# An antibody against a carrier domain from Adhaeribacter

How do you grip a surface where exposed backbone, hydrophobic side chains and charges of both signs lie close together? Backbone asks for well-aimed hydrogen bonds, hydrophobic patches for a matching shape, and charges for a partner that repays the loss of water. That is the problem posed by our target, a carrier domain-containing protein from Adhaeribacter.

The target sequence: MTLFNQVKDLILAQGIVSRVAILPETDLVLDLNYKPVDIAELIRMMQREFKTNLIPEEFTSLTRLDQIIHYIQKSRQITDPY

The starting antibody Fv: VH: EVQLQESGPGLVKPSETLSLTCTVSGFSLTSYGVSWVRQPPGKGLEWLGVMYTGERTIYNSVFKSRLTISKDNSKNQVSLKLSSVTAADTAVYYCARQLNPRDIKDYWGQGTLVTVSS VL: DIVLTQSPDSLAVSLGERATINCRASESLYFMGLNLLHWFQQKPGQPPKLLIYRASSRASGIPDRFSGSGSRTDFTLTISSLQAEDVAVYYCHQDGNDPDTFGGGTKVEIK

A model of the two together, with the target as the first chain:
Amino acid sequence: MTLFNQVKDLILAQGIVSRVAILPETDLVLDLNYKPVDIAELIRMMQREFKTNLIPEEFTSLTRLDQIIHYIQKSRQITDPY
Amino acid sequence: EVQLQESGPGLVKPSETLSLTCTVSGFSLTSYGVSWVRQPPGKGLEWLGVMYTGERTIYNSVFKSRLTISKDNSKNQVSLKLSSVTAADTAVYYCARQLNPRDIKDYWGQGTLVTVSS
Amino acid sequence: DIVLTQSPDSLAVSLGERATINCRASESLYFMGLNLLHWFQQKPGQPPKLLIYRASSRASGIPDRFSGSGSRTDFTLTISSLQAEDVAVYYCHQDGNDPDTFGGGTKVEIK
């Protein structure tokens, strides 16, 4: 399962949006109307799922799904060097 | 054409349950959320809650114990139930498509007056 | 809850003159580069109509005389040249934090 599909499944689990609205270029705020609490919840879900420490301050400008996925890939490389 | 239309009884007795249906057309409930907002006569707007496309609901805490929002995607309907009503619940009730500022217009129903009276 | 305070409560403006409505939020509405403050127009017997979203973007079909400005906690709706059809109550609205809240409204009338 690709990282995109794993993050998509977490977004769907939040219940805010349906599967139809989620693409790599999707912006959580501009396209899906995510509120600050929804982003915070997603960060916690991703930290638990991917076993990595995501820095909330770095998410202040990361609202596109492709950007978020890229950030997670970098975070996992730092946290799990192997 | 995007339309939302509220329907339900115009008169409800105190202590009973207010039950309304928002029927939508021109868009899918799998693509847009729907909010409920009310306006007491001569007063301002009061948000009740939202049904997201993924079926999560968020309620205004003032009403949370009495309020249920549900939907049926196949019928294009979003329902509102408010239990244990009093005269303070007399208002025009609106359903509205969830705001999207870039490509999607926010649309409201015409509203339906619900009067709580003996 | 985020409290939105509108001023003035009512406003009388001559035809063709500028009308200015202010909305102050009890907490910043800035989120991810956006200000989550919207403006609605409501005429008697009608539902609210979206005018301005995210502080400064005009909704489709809204005349150029309507503009929004401001950021974080202080927002302004401006009607640059008031027309007779602009007589209405104007509400600011935020959806950045639950619950959604509305300002108390500003009634605009012809002087």
């Amino acid at each position: 399962m690709t990282l995109f599909n794993q993050v998509k499944d977490l977004i769907l689990a939040q219940g805010i949006v349906s599967r139809v609205a989620i693409l790599p270029e999707t912006d959580l705020v501009l396209d899906l109307n995510y509120k600050p609490v929804d982003i915070a919840e997603l960060i916690r879900m991703m930290q638990r799922e991917f076993k990595t420490n995501l820095i909330p301050e770095e998410f202040t400008s990361l609202t596109r799904l492709d950007q978020i996925i890229h950030y997670i890939q970098k975070s996992r490389q730092i946290t799990d060097p192997y | 054409e995007v339309q939302l239309q509220e329907s339900g009884p115009g008169l409800v007795k105190p202590s009973e349950t207010l039950s309304l249906t928002c029927t939508v057309s021109g868009f899918s409930l799998t693509s847009y959320g729907v909010s409920w907002v009310r306006q007491p006569p001569g007063k301002g707007l009061e948000w009740l809650g939202v049904m997201y496309t993924g079926e999560r609901t968020i309620y205004n805490s003032v009403f949370k114990s009495r309020l249920t929002i549900s939907k049926d995607n196949s019928k294009n309907q979003v329902s509102l139930k408010l239990s244990s009503v009093t005269a303070a619940d007399t208002a025009v009730y609106y359903c509205a498509r969830q705001l999207n500022p870039r490509d999607i217009k926010d649309y409201w129903g015409q509203g339906t007056l619900v009067t709580v009276s003996s | 809850d985020i409290v939105l305070t509108q001023s003035p409560d009512s406003l009388a403006v001559s035809l063709g003159e500028r009308a200015t409505i202010n909305c102050r939020a009890s907490e910043s509405l800035y989120f991810m580069g956006l200000n989550l403050l919207h403006w609605f127009q409501q005429k008697p017997g009608q539902p609210p109509k979206l005018l301005i979203y995210r502080a400064s973007s005009r909704a489709s079909g809204i005349p150029d005389r309507f503009s929004g400005s401001g950021s974080r906690t202080d927002f302004t709706l401006t009607i640059s040249s008031l027309q007779a059809e602009d007589v209405a109550v104007y509400y600011c609205h935020q959806d950045g934090n639950d619950p959604d809240t509305f300002g108390g409204g500003t009634k605009v009338e012809i002087k």

Every structure and binding outcome here comes from computation, with nothing measured. H: and L: mark the antibody's heavy and light chains, each numbered sequentially, and target residues have no prefix. We compare each variant with the parent, the best design so far.

At the start, CDR-H2 follows the target's backbone from Q14 to S18, and H:R56 pairs with E41. From CDR-L1, L:F31 and L:M32 rest against helical residues around V29, while L:D98 and L:D100 in CDR-L3 pair with K35.

## H:R102K

We begin with H:R102K, and predicted binding is about unchanged. This CDR-H3 arginine only grazes L30, whereas lysine lies against D31. Elsewhere, a backbone hydrogen bond from H:G54 and some CDR-L1 packing disappear, perhaps offsetting the new contact. We keep the parent.

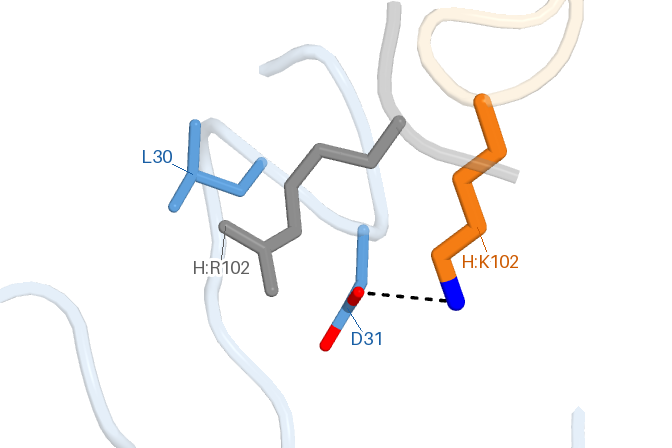
H:R102K beside L30 and D31, with the old side chain gray, the new one orange and target residues blue. Only one of the repeated predictions is pictured each time, with dashes for its possible hydrogen bonds; the discussion ignores those that don't recur across predictions.

## H:L99T

H:L99T is expected to leave affinity intact. Leucine and threonine both just brush N33, so this CDR-H3 side chain probably contributes little either way. Leucine stays.

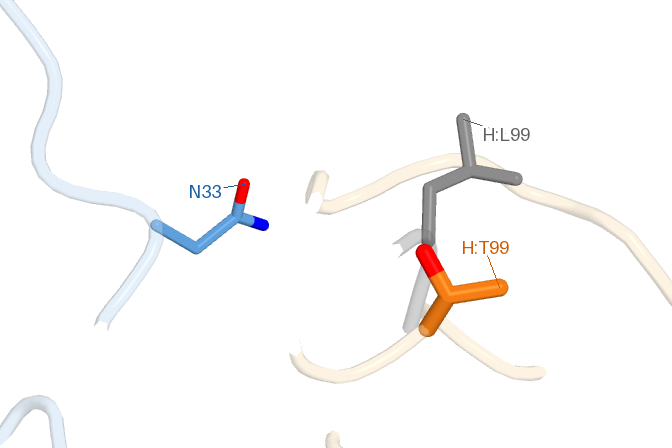
H:L99T beside N33.

## H:R56T + L:G96V

The predicted effect of H:R56T + L:G96V is a large reduction in binding. In the parent, H:R56 hydrogen-bonds to the backbone of Q14 and G15 and forms a salt bridge with E41, while L:G96 skims K35 and P36. The variant has no reliable modelled placement, so we cannot read its contacts or divide the blame. We discard both mutations.

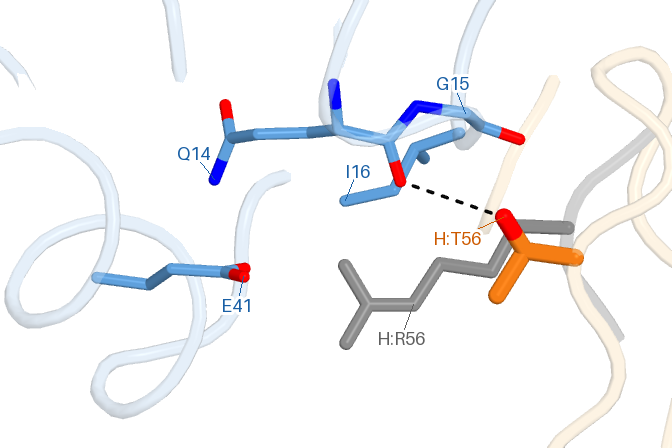
H:R56T with Q14, G15, I16 and E41.

## H:T53S

If we make H:T53S, binding is predicted to improve. Serine keeps this CDR-H2 position's hydrogen bonds to the backbone of I16 and S18, although the main-chain pairing with I16 goes. Shedding a methyl group may ease a tight fit, but the contacts alone do not explain the gain. This becomes the parent.

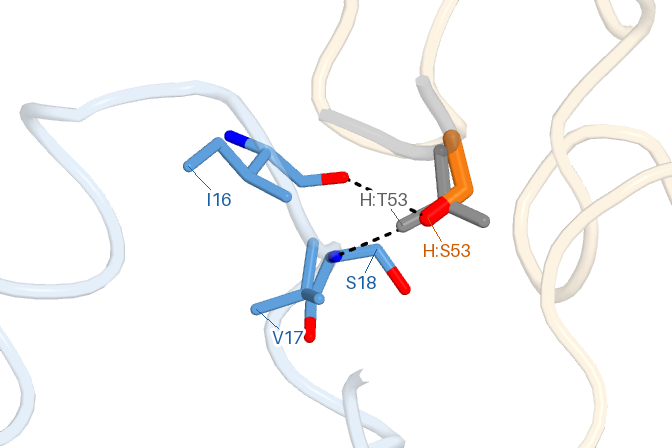
H:T53S with I16, V17 and S18.

## H:R56T

H:R56T on its own is a predicted loss for binding. Threonine preserves the contacts with Q14 and G15, but the salt bridge to E41 goes, as does the bond from H:G54 to I16. A long, positive side chain seems to matter here, and we retain arginine.

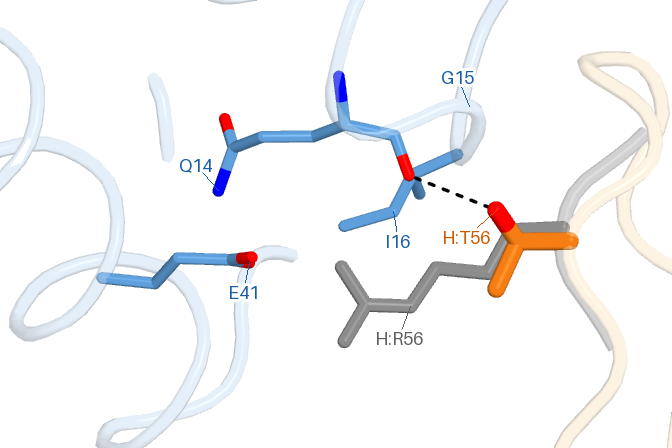
H:R56T with Q14, G15, I16 and E41.

## H:G54A

Next comes H:G54A, and the computed outcome is a decline. Glycine hydrogen-bonds to I16, backbone to backbone, while alanine instead presses against G15 through S18. CDR-H3 gains contacts, but H:E55 loses its bond to G15 and CDR-L3 loses its salt bridges to K35. Even a methyl group appears to shift the antibody, so glycine stays.

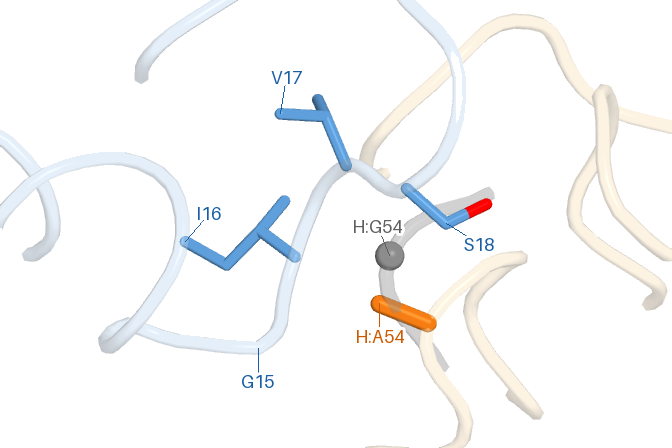
H:G54A with G15, I16, V17 and S18.

## H:G54T

H:G54T is expected to lower affinity sharply. Where glycine bonded to I16, threonine leaves us without a trustworthy model of the complex. Taken with alanine, this suggests that the loop has little room for a side chain, or needs a backbone shape that glycine adopts most easily. The parent stands.

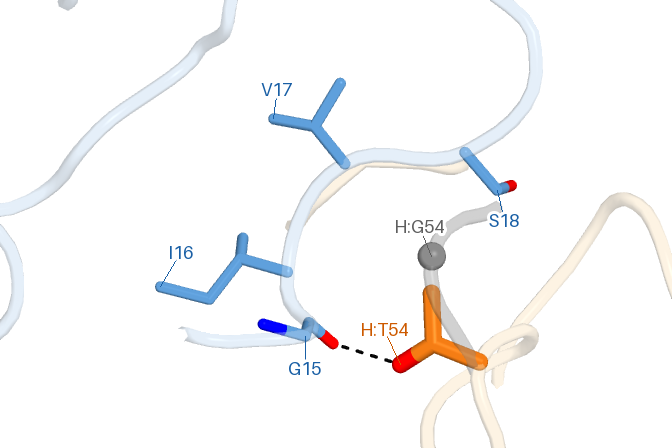
H:G54T with G15, I16, V17 and S18.

## H:R56S

Judged against the parent, H:R56S reduces predicted binding. Serine holds on to G15 but loses both Q14 and E41. Farther away, L:F31 leaves I39 and L:D98 releases K35. As with threonine, a short, neutral side chain apparently cannot stand in for arginine, which remains.

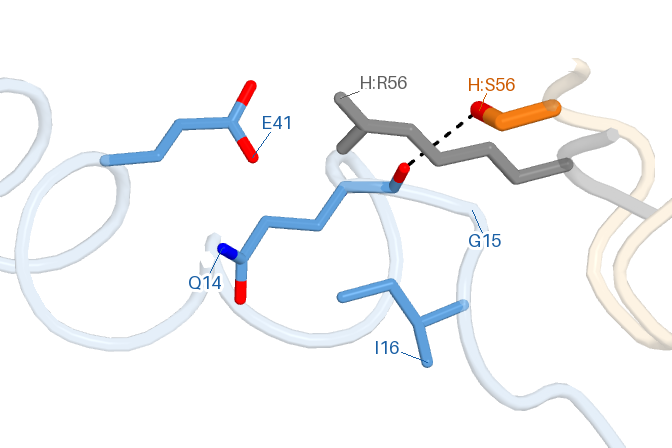
H:R56S with Q14, G15, I16 and E41.

## H:E55D

With H:E55D, modelled binding improves. Both acids make the same backbone hydrogen bond to G15, and the differences lie elsewhere. H:P101 now meets N33, and L:D95 takes over K35 from L:D98 and L:D100. The shorter side chain may let the antibody settle differently. We carry it forward.

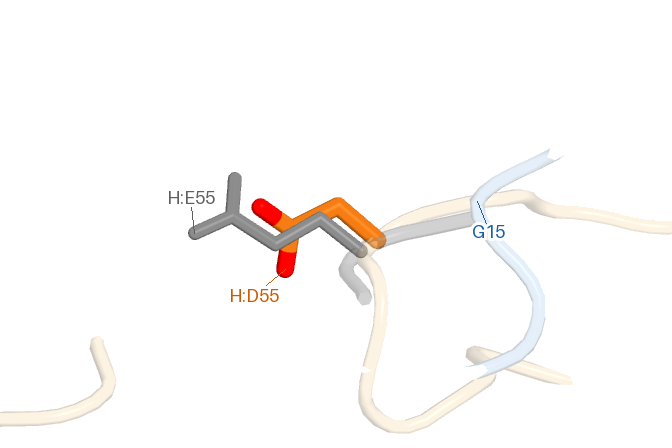
H:E55D beside G15.

## L:G96L + L:D98S

L:G96L + L:D98S is a predicted gain for binding. In CDR-L3, leucine packs against P36, which glycine hardly reached. L:D98 sat near the like charge of D38, while serine makes no lasting contact. L:M32 also regains V29. Better hydrophobic packing and relieved repulsion are both plausible, but we cannot separate them. Both mutations enter the parent.

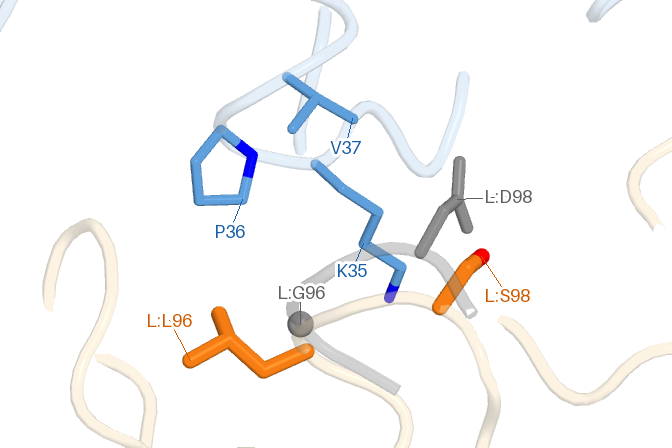
L:G96L + L:D98S with K35, P36 and V37.

## H:R56D + H:Q98S

We now make H:R56D + H:Q98S, and the predicted outcome is a steep decline. Aspartate keeps G15 but gives up Q14 and E41, putting a negative charge where a positive one paired with that glutamate. Neither residue at H:98 in CDR-H3 steadily touches the target. That makes H:R56D the likelier cause, though an indirect effect of H:Q98S remains possible. Neither is kept.

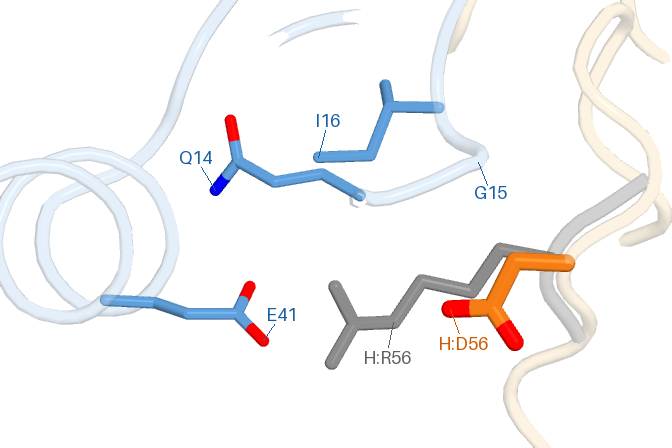
H:R56D with Q14, G15, I16 and E41.

## H:S53G

H:S53G is expected to leave affinity about where it is. In the current parent, serine only brushes I16, V17 and S18, and glycine does the same. The hydroxyl therefore seems dispensable in this setting. We stay with serine.

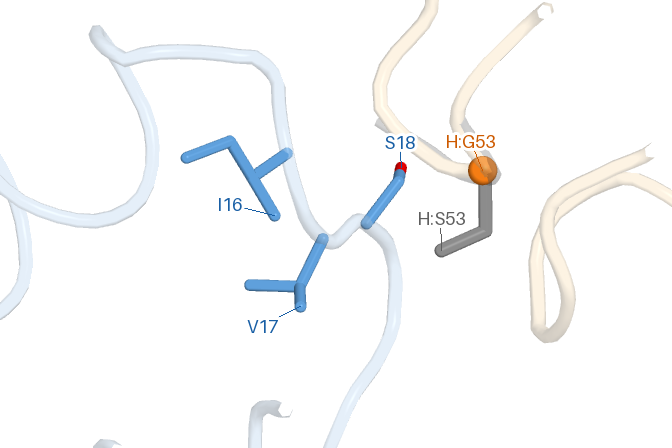
H:S53G with I16, V17 and S18.

## H:R56I

The computed effect of H:R56I is a large drop in binding. Isoleucine maintains the G15 contacts but loses the Q14 hydrogen bond and the E41 salt bridge. Hydrophobic bulk seems a poor substitute for polar reach, so we keep arginine.

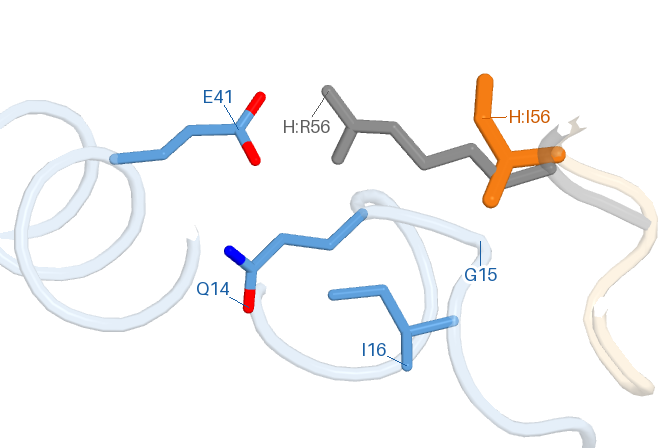
H:R56I with Q14, G15, I16 and E41.

## H:Y52I

If we make H:Y52I, predicted binding is severely compromised. Both side chains pack against I16, but with isoleucine the nearby H:D55 loses its backbone bond to G15. The flat aromatic ring may support CDR-H2 in a way that a branched side chain cannot. Tyrosine stays.

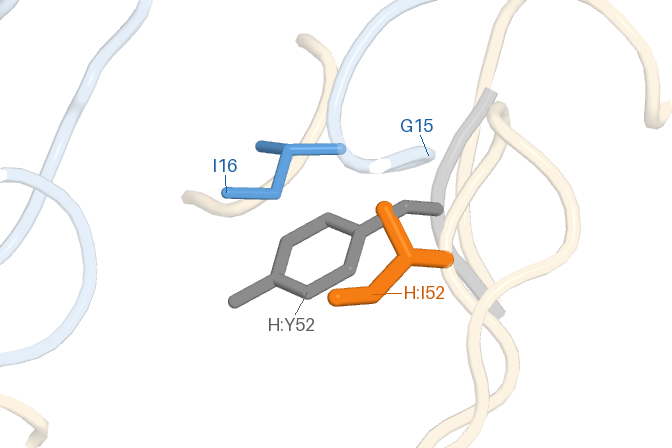
H:Y52I with G15 and I16.

## H:D106S + L:M32K

H:D106S + L:M32K is roughly binding-neutral in the prediction. Neither residue at H:106 in CDR-H3 holds a target contact. Lysine's long hydrocarbon stem covers V29, T60 and T63, as methionine does. It adds a hydrogen bond to the T60 backbone, and H:S53 gains one to I16, yet these bring no clear advantage. The parent stands.

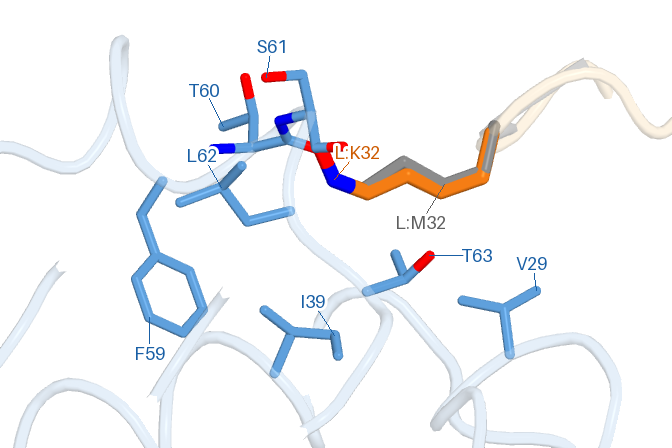
L:M32K with target residues including V29, T60 and T63.

## H:D55Y + L:R54K

Here we make H:D55Y + L:R54K, and the predicted outcome is little change. Tyrosine only skims G15, losing aspartate's backbone bond, while H:S53 gains a bond to I16 that may compensate. In CDR-L2, arginine has no stable contact by now, and lysine merely grazes L30. We adopt neither.

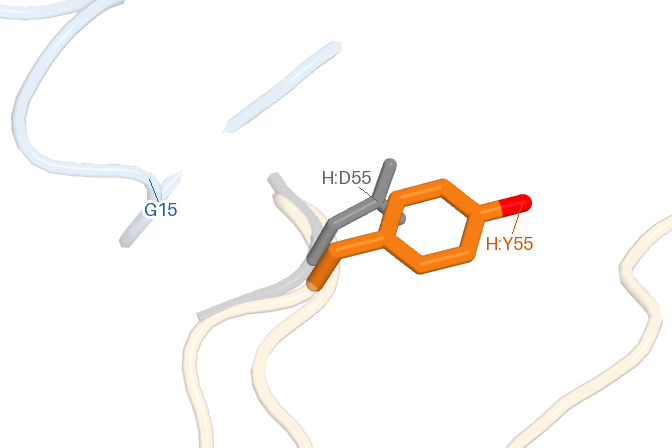
H:D55Y beside G15.

## What the target asks of a binder

The best design carries H:T53S + H:E55D + L:G96L + L:D98S. It is predicted to bind far better than the start, with moderate confidence in the modelled interface.

Its sequence: VH: EVQLQESGPGLVKPSETLSLTCTVSGFSLTSYGVSWVRQPPGKGLEWLGVMYSGDRTIYNSVFKSRLTISKDNSKNQVSLKLSSVTAADTAVYYCARQLNPRDIKDYWGQGTLVTVSS VL: DIVLTQSPDSLAVSLGERATINCRASESLYFMGLNLLHWFQQKPGQPPKLLIYRASSRASGIPDRFSGSGSRTDFTLTISSLQAEDVAVYYCHQDLNSPDTFGGGTKVEIK

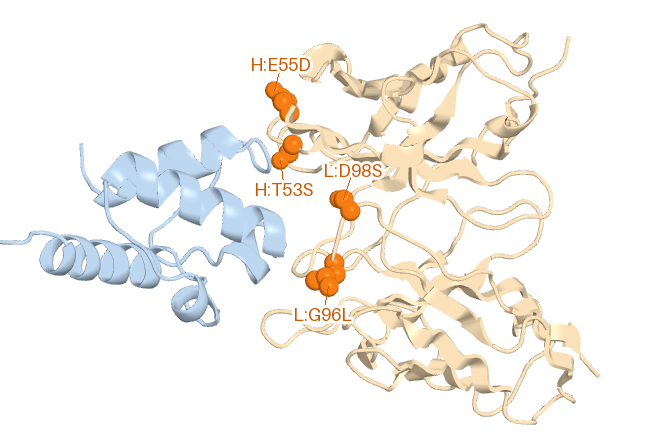
The final complex, with the target pale blue, the binder pale orange and side chains that differ from the start as orange spheres.

Along Q14 to S18, the predictions favor a close-fitting CDR-H2: aromatic H:Y52 against I16, a small residue at H:53, glycine at H:54, and aspartate over glutamate at H:55. They consistently favor arginine at H:56, reaching both the Q14 backbone and E41.

Across the rest of the site, they favor hydrophobic cover from L:F31 and a long side chain at L:32 around V29, with leucine on P36 and a neutral L:98 as a pair. In the final model, L:D95 answers K35, H:R102 answers D31, and H:P101 rests on L30 and N33, although these pairings are not tested individually.

They disfavor added bulk at H:54, isoleucine in place of the ring at H:52, and short, hydrophobic or acidic replacements at H:56. An acid near D38 is probably also best avoided.